# Minibinder mutations against an IS402-like domain protein

The target was a bacterial insertion element IS402-like domain-containing protein.

Target sequence: MDRPAYPSDISREAFEDIRGMLESARRKTRPRKHDLYDVFCAVLYFLQTGSTWRNLPPGFPPWRTVHEYFTQWNMLYDGDRTLLESVLHKAGREPELVHLHKLLHRR

Starting binder: QFLEAAQFQVELLESDMADAGDFAFEDDEDAARHFKRILRRFIRFVKRDIRQYEREGDEEMVAAFRELLARLEALLRQ

Predicted structure:
Amino acid sequence: MDRPAYPSDISREAFEDIRGMLESARRKTRPRKHDLYDVFCAVLYFLQTGSTWRNLPPGFPPWRTVHEYFTQWNMLYDGDRTLLESVLHKAGREPELVHLHKLLHRR
Amino acid sequence: QFLEAAQFQVELLESDMADAGDFAFEDDEDAARHFKRILRRFIRFVKRDIRQYEREGDEEMVAAFRELLARLEALLRQ
Repeated sequence: MDRPAYPSDISREAFEDIRGMLESARRKTRPRKHDLYDVFCAVLYFLQTGSTWRNLPPGFPPWRTVHEYFTQWNMLYDGDRTLLESVLHKAGREPELVHLHKLLHRR
Repeated sequence: QFLEAAQFQVELLESDMADAGDFAFEDDEDAARHFKRILRRFIRFVKRDIRQYEREGDEEMVAAFRELLARLEALLRQ
């Protein structure tokens, strides 16, 4: 399934470096309906643009799905960072990491 | 550190629940189903962390995370 490309997208090659971290966050209690790559790209879009969840472009997975992953990835931590913060750091996504940090820590 | 982050995550969740109008929910029951799913998952993760701290004998962290758990369980009952 091909959706429009956005400037916020990570390359599929770079995504493979952090895929395992994101997959480890959730027990597989049901089949995934959506490509985790597209979910993560939606999170990057949200962090880069400051959009609301309901205003995610229609090519991304449903906002409800994206929001559920976003919250789950922020419920786990690796030292003094959430899992999502660690993933953004490893992926070199400093602007998105700064934005996420402000959201999670209100400072 | 990670206790502070977990506390802020609960505050963020509380804020999202209060501002449900920023989400495209069909009705109050739809919103409740969405947030309760998230709460149950968070509770599961917190319980896992409590068990780990119990194995490590870290009584201060066990107490702190049990307080966090009680807060999450109260939210689930709303």

All structures and binding effects here were computed, and none was measured experimentally.

## The binder's loop and nearby second helix

The predicted binding outcome for D22P, compared with the starting parent, was a loss. Binder loop residue D22 had only grazed the target's R54, and the variant could not be placed reliably. Proline restricts the backbone and removes its NH, which may not have suited this loop.

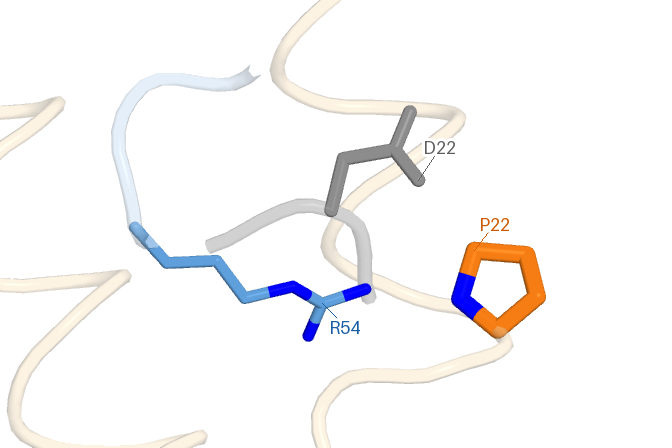
D22P laid onto the parent's pose near target R54, with the old side chain gray, the new one orange and target residues blue. These views use one predicted model apiece and draw its polar contacts as dashes; a bond that most other predictions lack is treated as absent in the text.

F25D+H34Y yielded a binder predicted to grip the target less firmly than the parent. Binder F25 had rested against target W63 and R64, while binder H34 touched target R64 and E68 and hydrogen-bonded to H67. No trustworthy pose emerged. Trading an aromatic ring for a charge beside tryptophan was plausibly costly, but the trial did not separate the mutations.

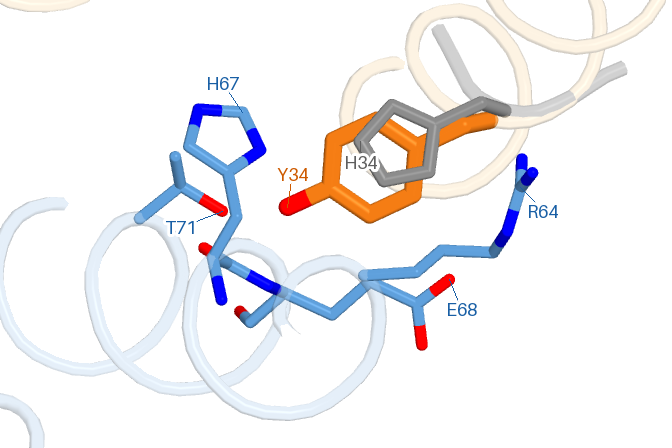
H34Y laid onto the parent's pose, with target R64, H67, E68 and T71.

Relative to the parent, D19N made the modelled interaction stronger, and it was carried forward. Neither side chain at this loop position kept a steady target contact. Elsewhere, binder D22 gained a backbone-to-backbone hydrogen bond with target W53, and binder H34 stopped touching target R64. Removing the charge may have helped indirectly, by letting the loop settle differently.

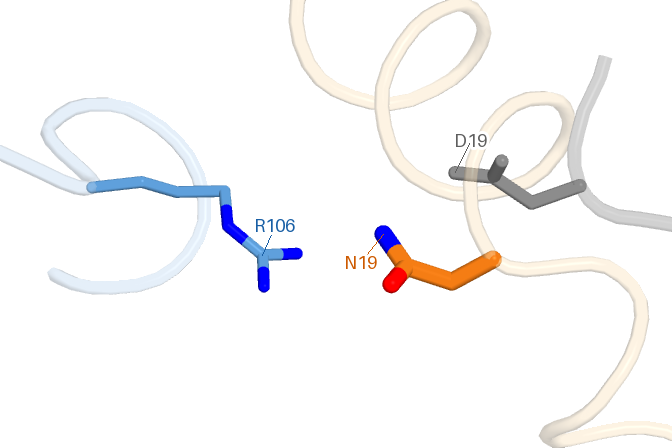
D19N with target R106.

## The start of the first helix

With E4R introduced, predicted affinity rose sharply, and this variant became the parent. Binder E4 had no lasting partner, whereas arginine formed a salt bridge with target E85, lay against D80 and hydrogen-bonded to its backbone. Binder A5 also picked up target R81 and T82, and binder F8 reached target H101. A long, positive side chain probably suited this acidic spot much better than glutamate.

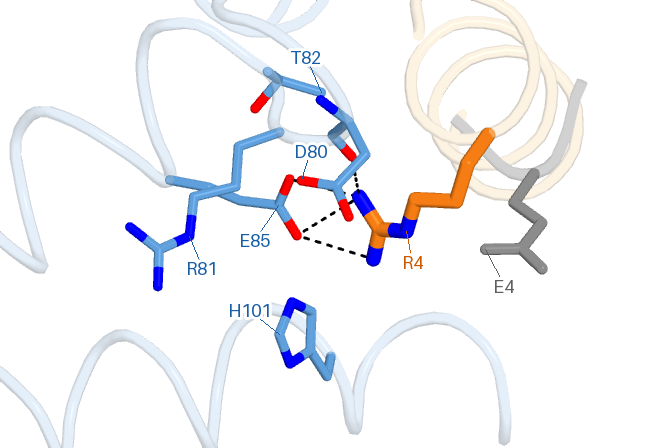
E4R with target D80, R81, T82, E85 and H101.

When A5P was made in this binder, computed binding stayed put, so the parent was retained. Proline kept alanine's contacts with target Y77, R81 and T82 and added D80, while binder R4 lost its packing against that aspartate. Proline is often tolerated near the start of a helix, which may explain the even result.

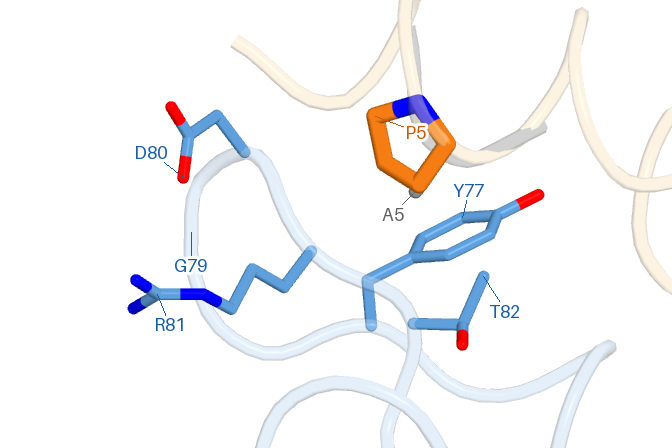
A5P with target Y77, G79, D80, R81 and T82.

## Around the target's W63 and H67

For D22S+F25Y, the predicted outcome against the parent was a large loss. Binder D22 had touched target T52 and shared backbone hydrogen bonds with W53 and R54, while binder F25 leaned on target W63. The variant had no dependable pose, so contacts could not show which mutation was responsible.

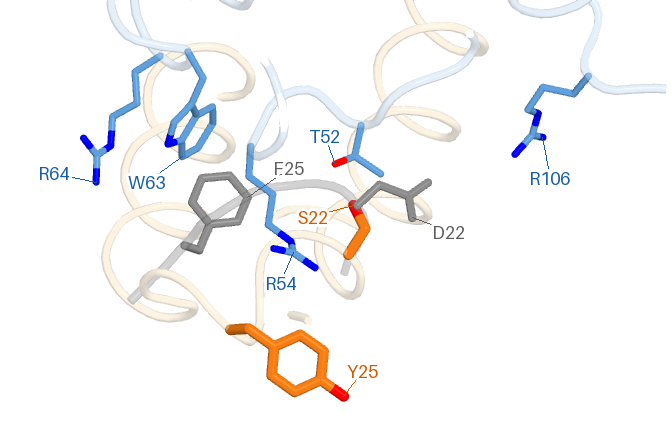
D22S+F25Y with target T52, R54, W63, R64 and R106.

H34Y+I38Y gave a binder expected to hold the target far less firmly than the parent. On the binder's second helix, Y34 kept the hydrogen bond to target H67 and added packing against W63, R64 and H67. Binder Y38 still touched target T71 but lost isoleucine's contact with M75. The bulkier rings may have fitted poorly together; either way, extra contacts did not guarantee a better design.

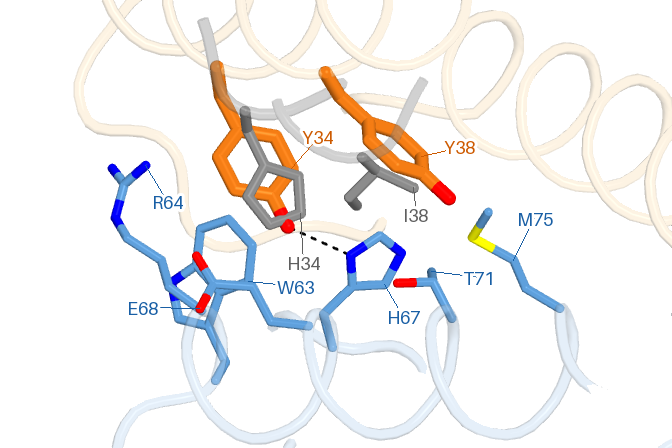
H34Y+I38Y with target W63, R64, H67, E68, T71 and M75.

## Around the target's T71 and M75

Compared with the parent, Q9R+I38Q made the predicted interaction much weaker. Q9, on the binder's first helix, had hydrogen-bonded to the backbone of target T71 and touched N74 and M75. Arginine kept that packing but bonded instead to target Y77 and the M75 backbone. Binder Q38 gained hydrogen bonds to target H67 and T71 while giving up M75. These new polar bonds may not have repaid the cost of shedding water.

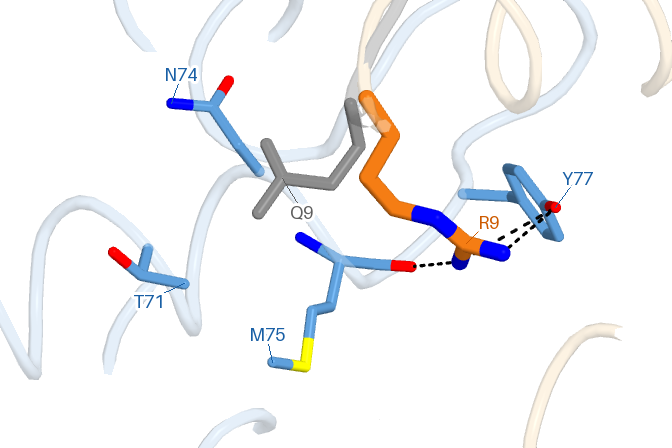
Q9R with target T71, N74, M75 and Y77.

With Q9L introduced alone, computed affinity fell steeply from the parent's. Leucine's side chain cannot make glutamine's hydrogen bond to the target's T71 backbone, but with no reliable pose for the variant, the cause remained uncertain.

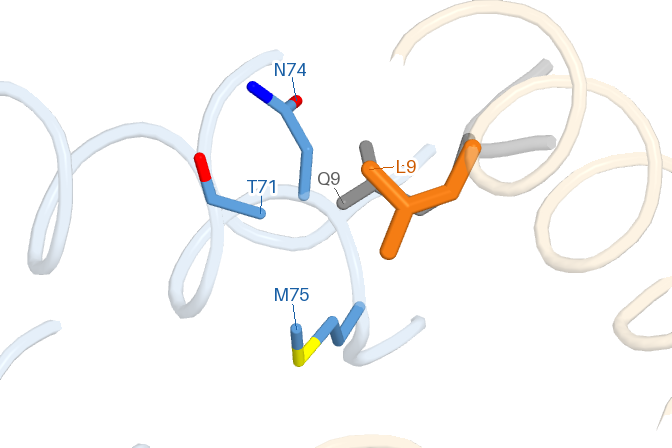
Q9L with target T71, N74 and M75.

## The flanks of the interface

When R4A was made in the parent, predicted binding went down. Alanine had no stable target contact, forfeiting the salt bridge to target E85 and the interactions with D80. Binder L12 also left target N74. This suggested that arginine contributed something of its own, beyond removing the original glutamate's charge.

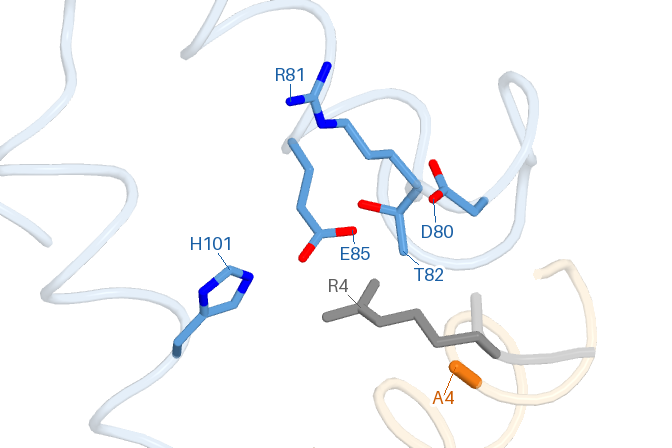
R4A with target D80, R81, T82, E85 and H101.

The modelled outcome for F25G, measured against the parent, was a heavy loss. Glycine gave up the binder loop's aromatic contact at this position with target W63. Binder A31 and H34 now touched that tryptophan, but the distant bond from binder Q9 to target T71 disappeared. The phenyl ring probably helped seat the loop, and glycine's flexibility may have added to the cost.

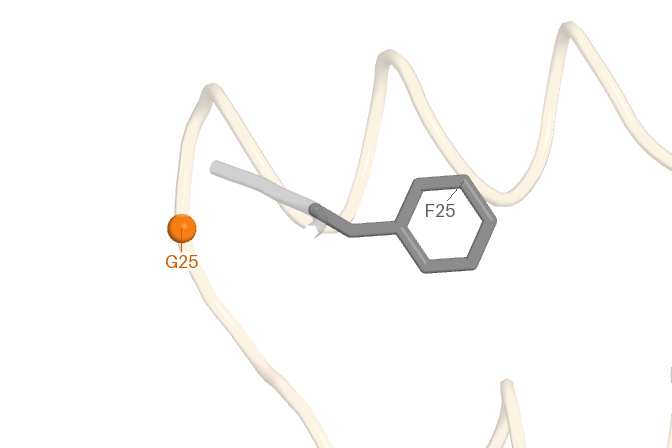
F25G, with the old binder laid onto the new pose.

## The target-facing sides of both helices

Q9L+F42A produced a binder predicted to grip more firmly than the parent, and both mutations were carried forward. Binder L9 sat against target N74 and M75 without the old hydrogen bond to T71. On the second helix, binder A42 only brushed target M75, where phenylalanine had packed. Binder D49 gained a hydrogen bond to target Y77, and binder L12 lost target L104.

Q9L alone had fared much worse on the same parent, so its effect depended on position 42. Perhaps removing the ring made room for leucine beside the methionine. F42A was not tried alone.

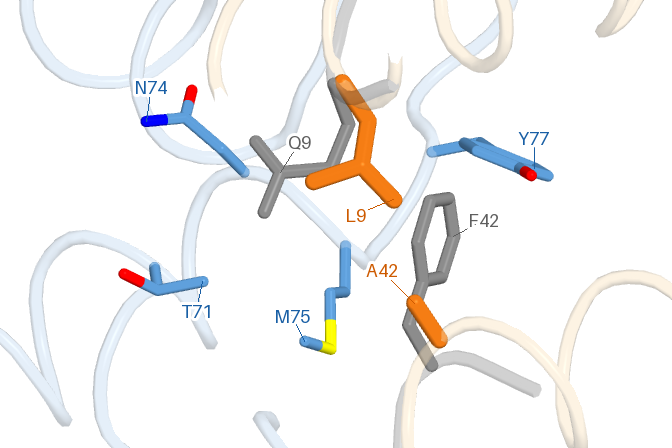
Q9L+F42A with target T71, N74, M75 and Y77.

Relative to this new parent, A6V+H34R made the computed interaction far weaker. Binder A6 had touched target Y77, and binder H34 had hydrogen-bonded to target H67. The variant could not be positioned with confidence. Valine is less comfortable in helices than alanine, and arginine might be repelled by target R64, but neither explanation was isolated.

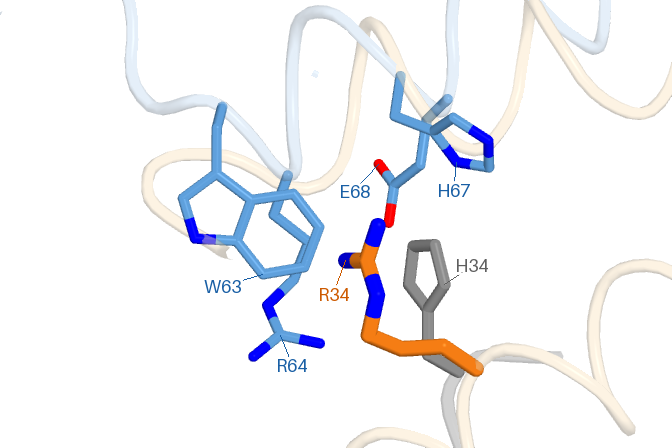
H34R laid onto the parent's pose, with target W63, R64, H67 and E68.

With R41I introduced, expected affinity dropped far below the parent's. On the binder's second helix, R41 had lain against target Q72 and M75; isoleucine touched E68 and Q72 instead. The pose shifted, and binder R4 lost both its salt bridge to target E85 and its hydrogen bond to D80. The shorter, branched side chain apparently reseated the binder at the expense of distant contacts.

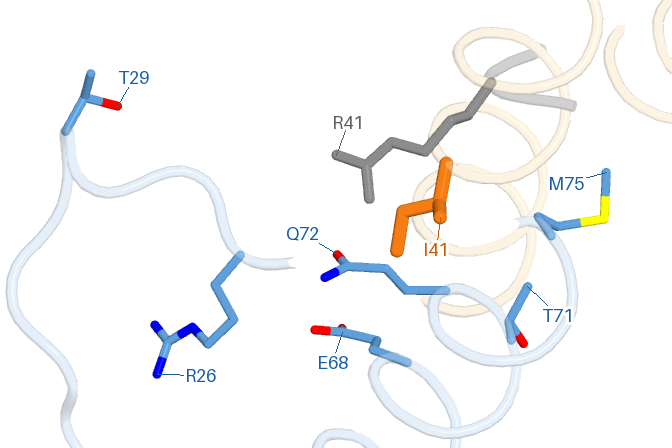
R41I with target R26, T29, E68, T71, Q72 and M75.

When D16E was made in the parent's first helix, predicted binding went down sharply. Glutamate kept the hydrogen bond to target H67 and packed against it, but lost aspartate's salt bridge with R106. Binder R4 also lost its bridge to target E85. Since the charge was unchanged, side-chain length was the likely problem.

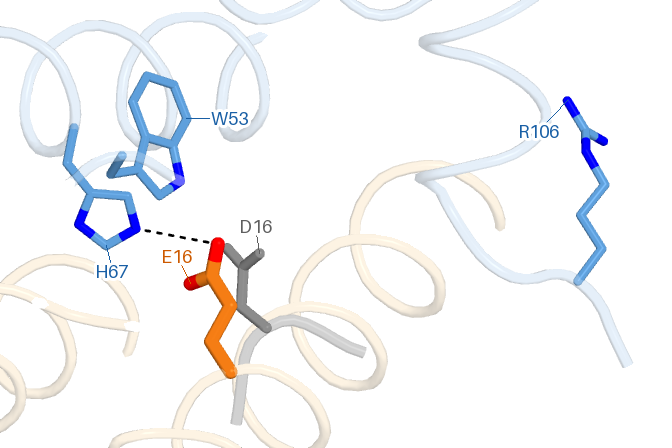
D16E with target W53, H67 and R106.

For F8V, the computed outcome against the parent was a large loss. Binder F8 had reached from the first helix to target T82, L100, H101 and L104, of which valine kept only L104. Binder A5 and A6 also lost contacts with the target's loop. Valine was probably too small to cover this partly hydrophobic patch.

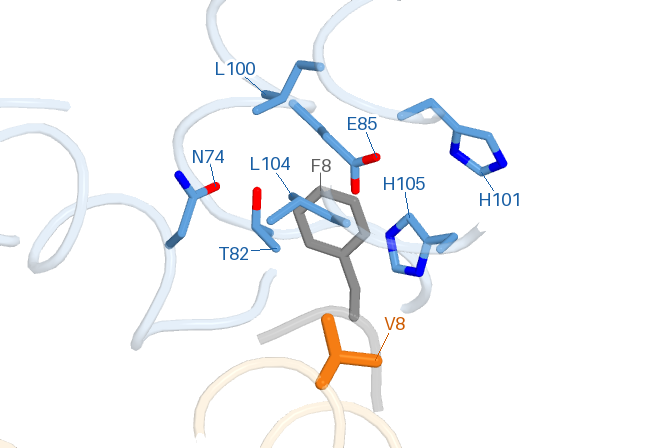
F8V with target residues including T82, L100, H101 and L104.

R41K yielded a binder predicted to grip about as firmly as the parent, and it was not adopted. Lysine kept the contact with target M75 but dropped Q72. Taken with R41I, this suggested that a long, flexible, positive side chain reaching the methionine mattered more than arginine specifically.

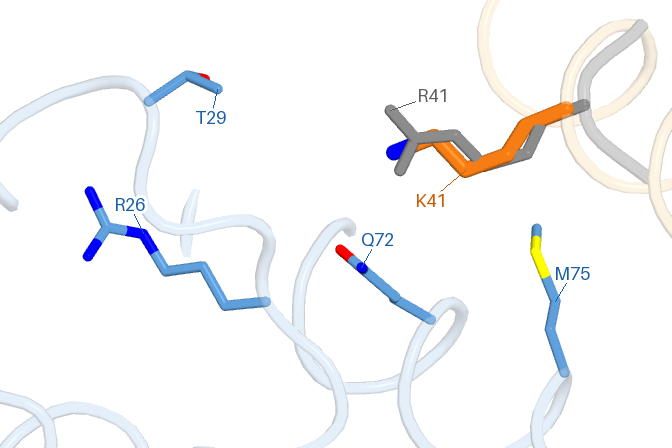
R41K with target R26, T29, Q72 and M75.

## The whole interface

The best design carried E4R+Q9L+D19N+F42A. It was predicted to bind far better than the start, with a confidently modelled interface.

Final binder: QFLRAAQFLVELLESDMANAGDFAFEDDEDAARHFKRILRRAIRFVKRDIRQYEREGDEEMVAAFRELLARLEALLRQ

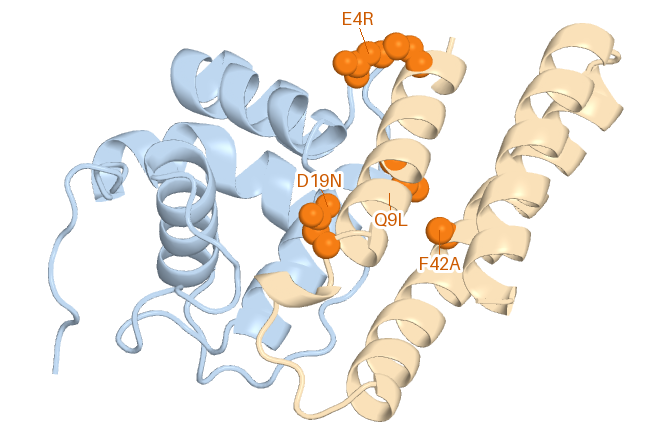
The final complex, with the target pale blue, the binder pale orange and the side chains that differ from the start as orange spheres.

On the binder's first helix, the predictions favored arginine at position 4 for target D80 and E85, a large aromatic at 8 for the patch around target L100 and L104, and aspartate at 16 for target H67 and R106. Leucine at 9, beside target M75, was favored only together with alanine at 42.

In the binder's loop, they favored neutral asparagine at 19, keeping D22 with its backbone paired to target W53 and R54, and phenylalanine at 25 against target W63. On the second helix, they favored arginine or lysine at 41. Binder H34 and I38, facing target H67 and T71, also looked worth keeping, although they were changed only alongside other mutations.

The changes to avoid, by these predictions, were shrinking binder F8 or F25, stripping back R4, lengthening D16, and placing proline at 22 or isoleucine at 41.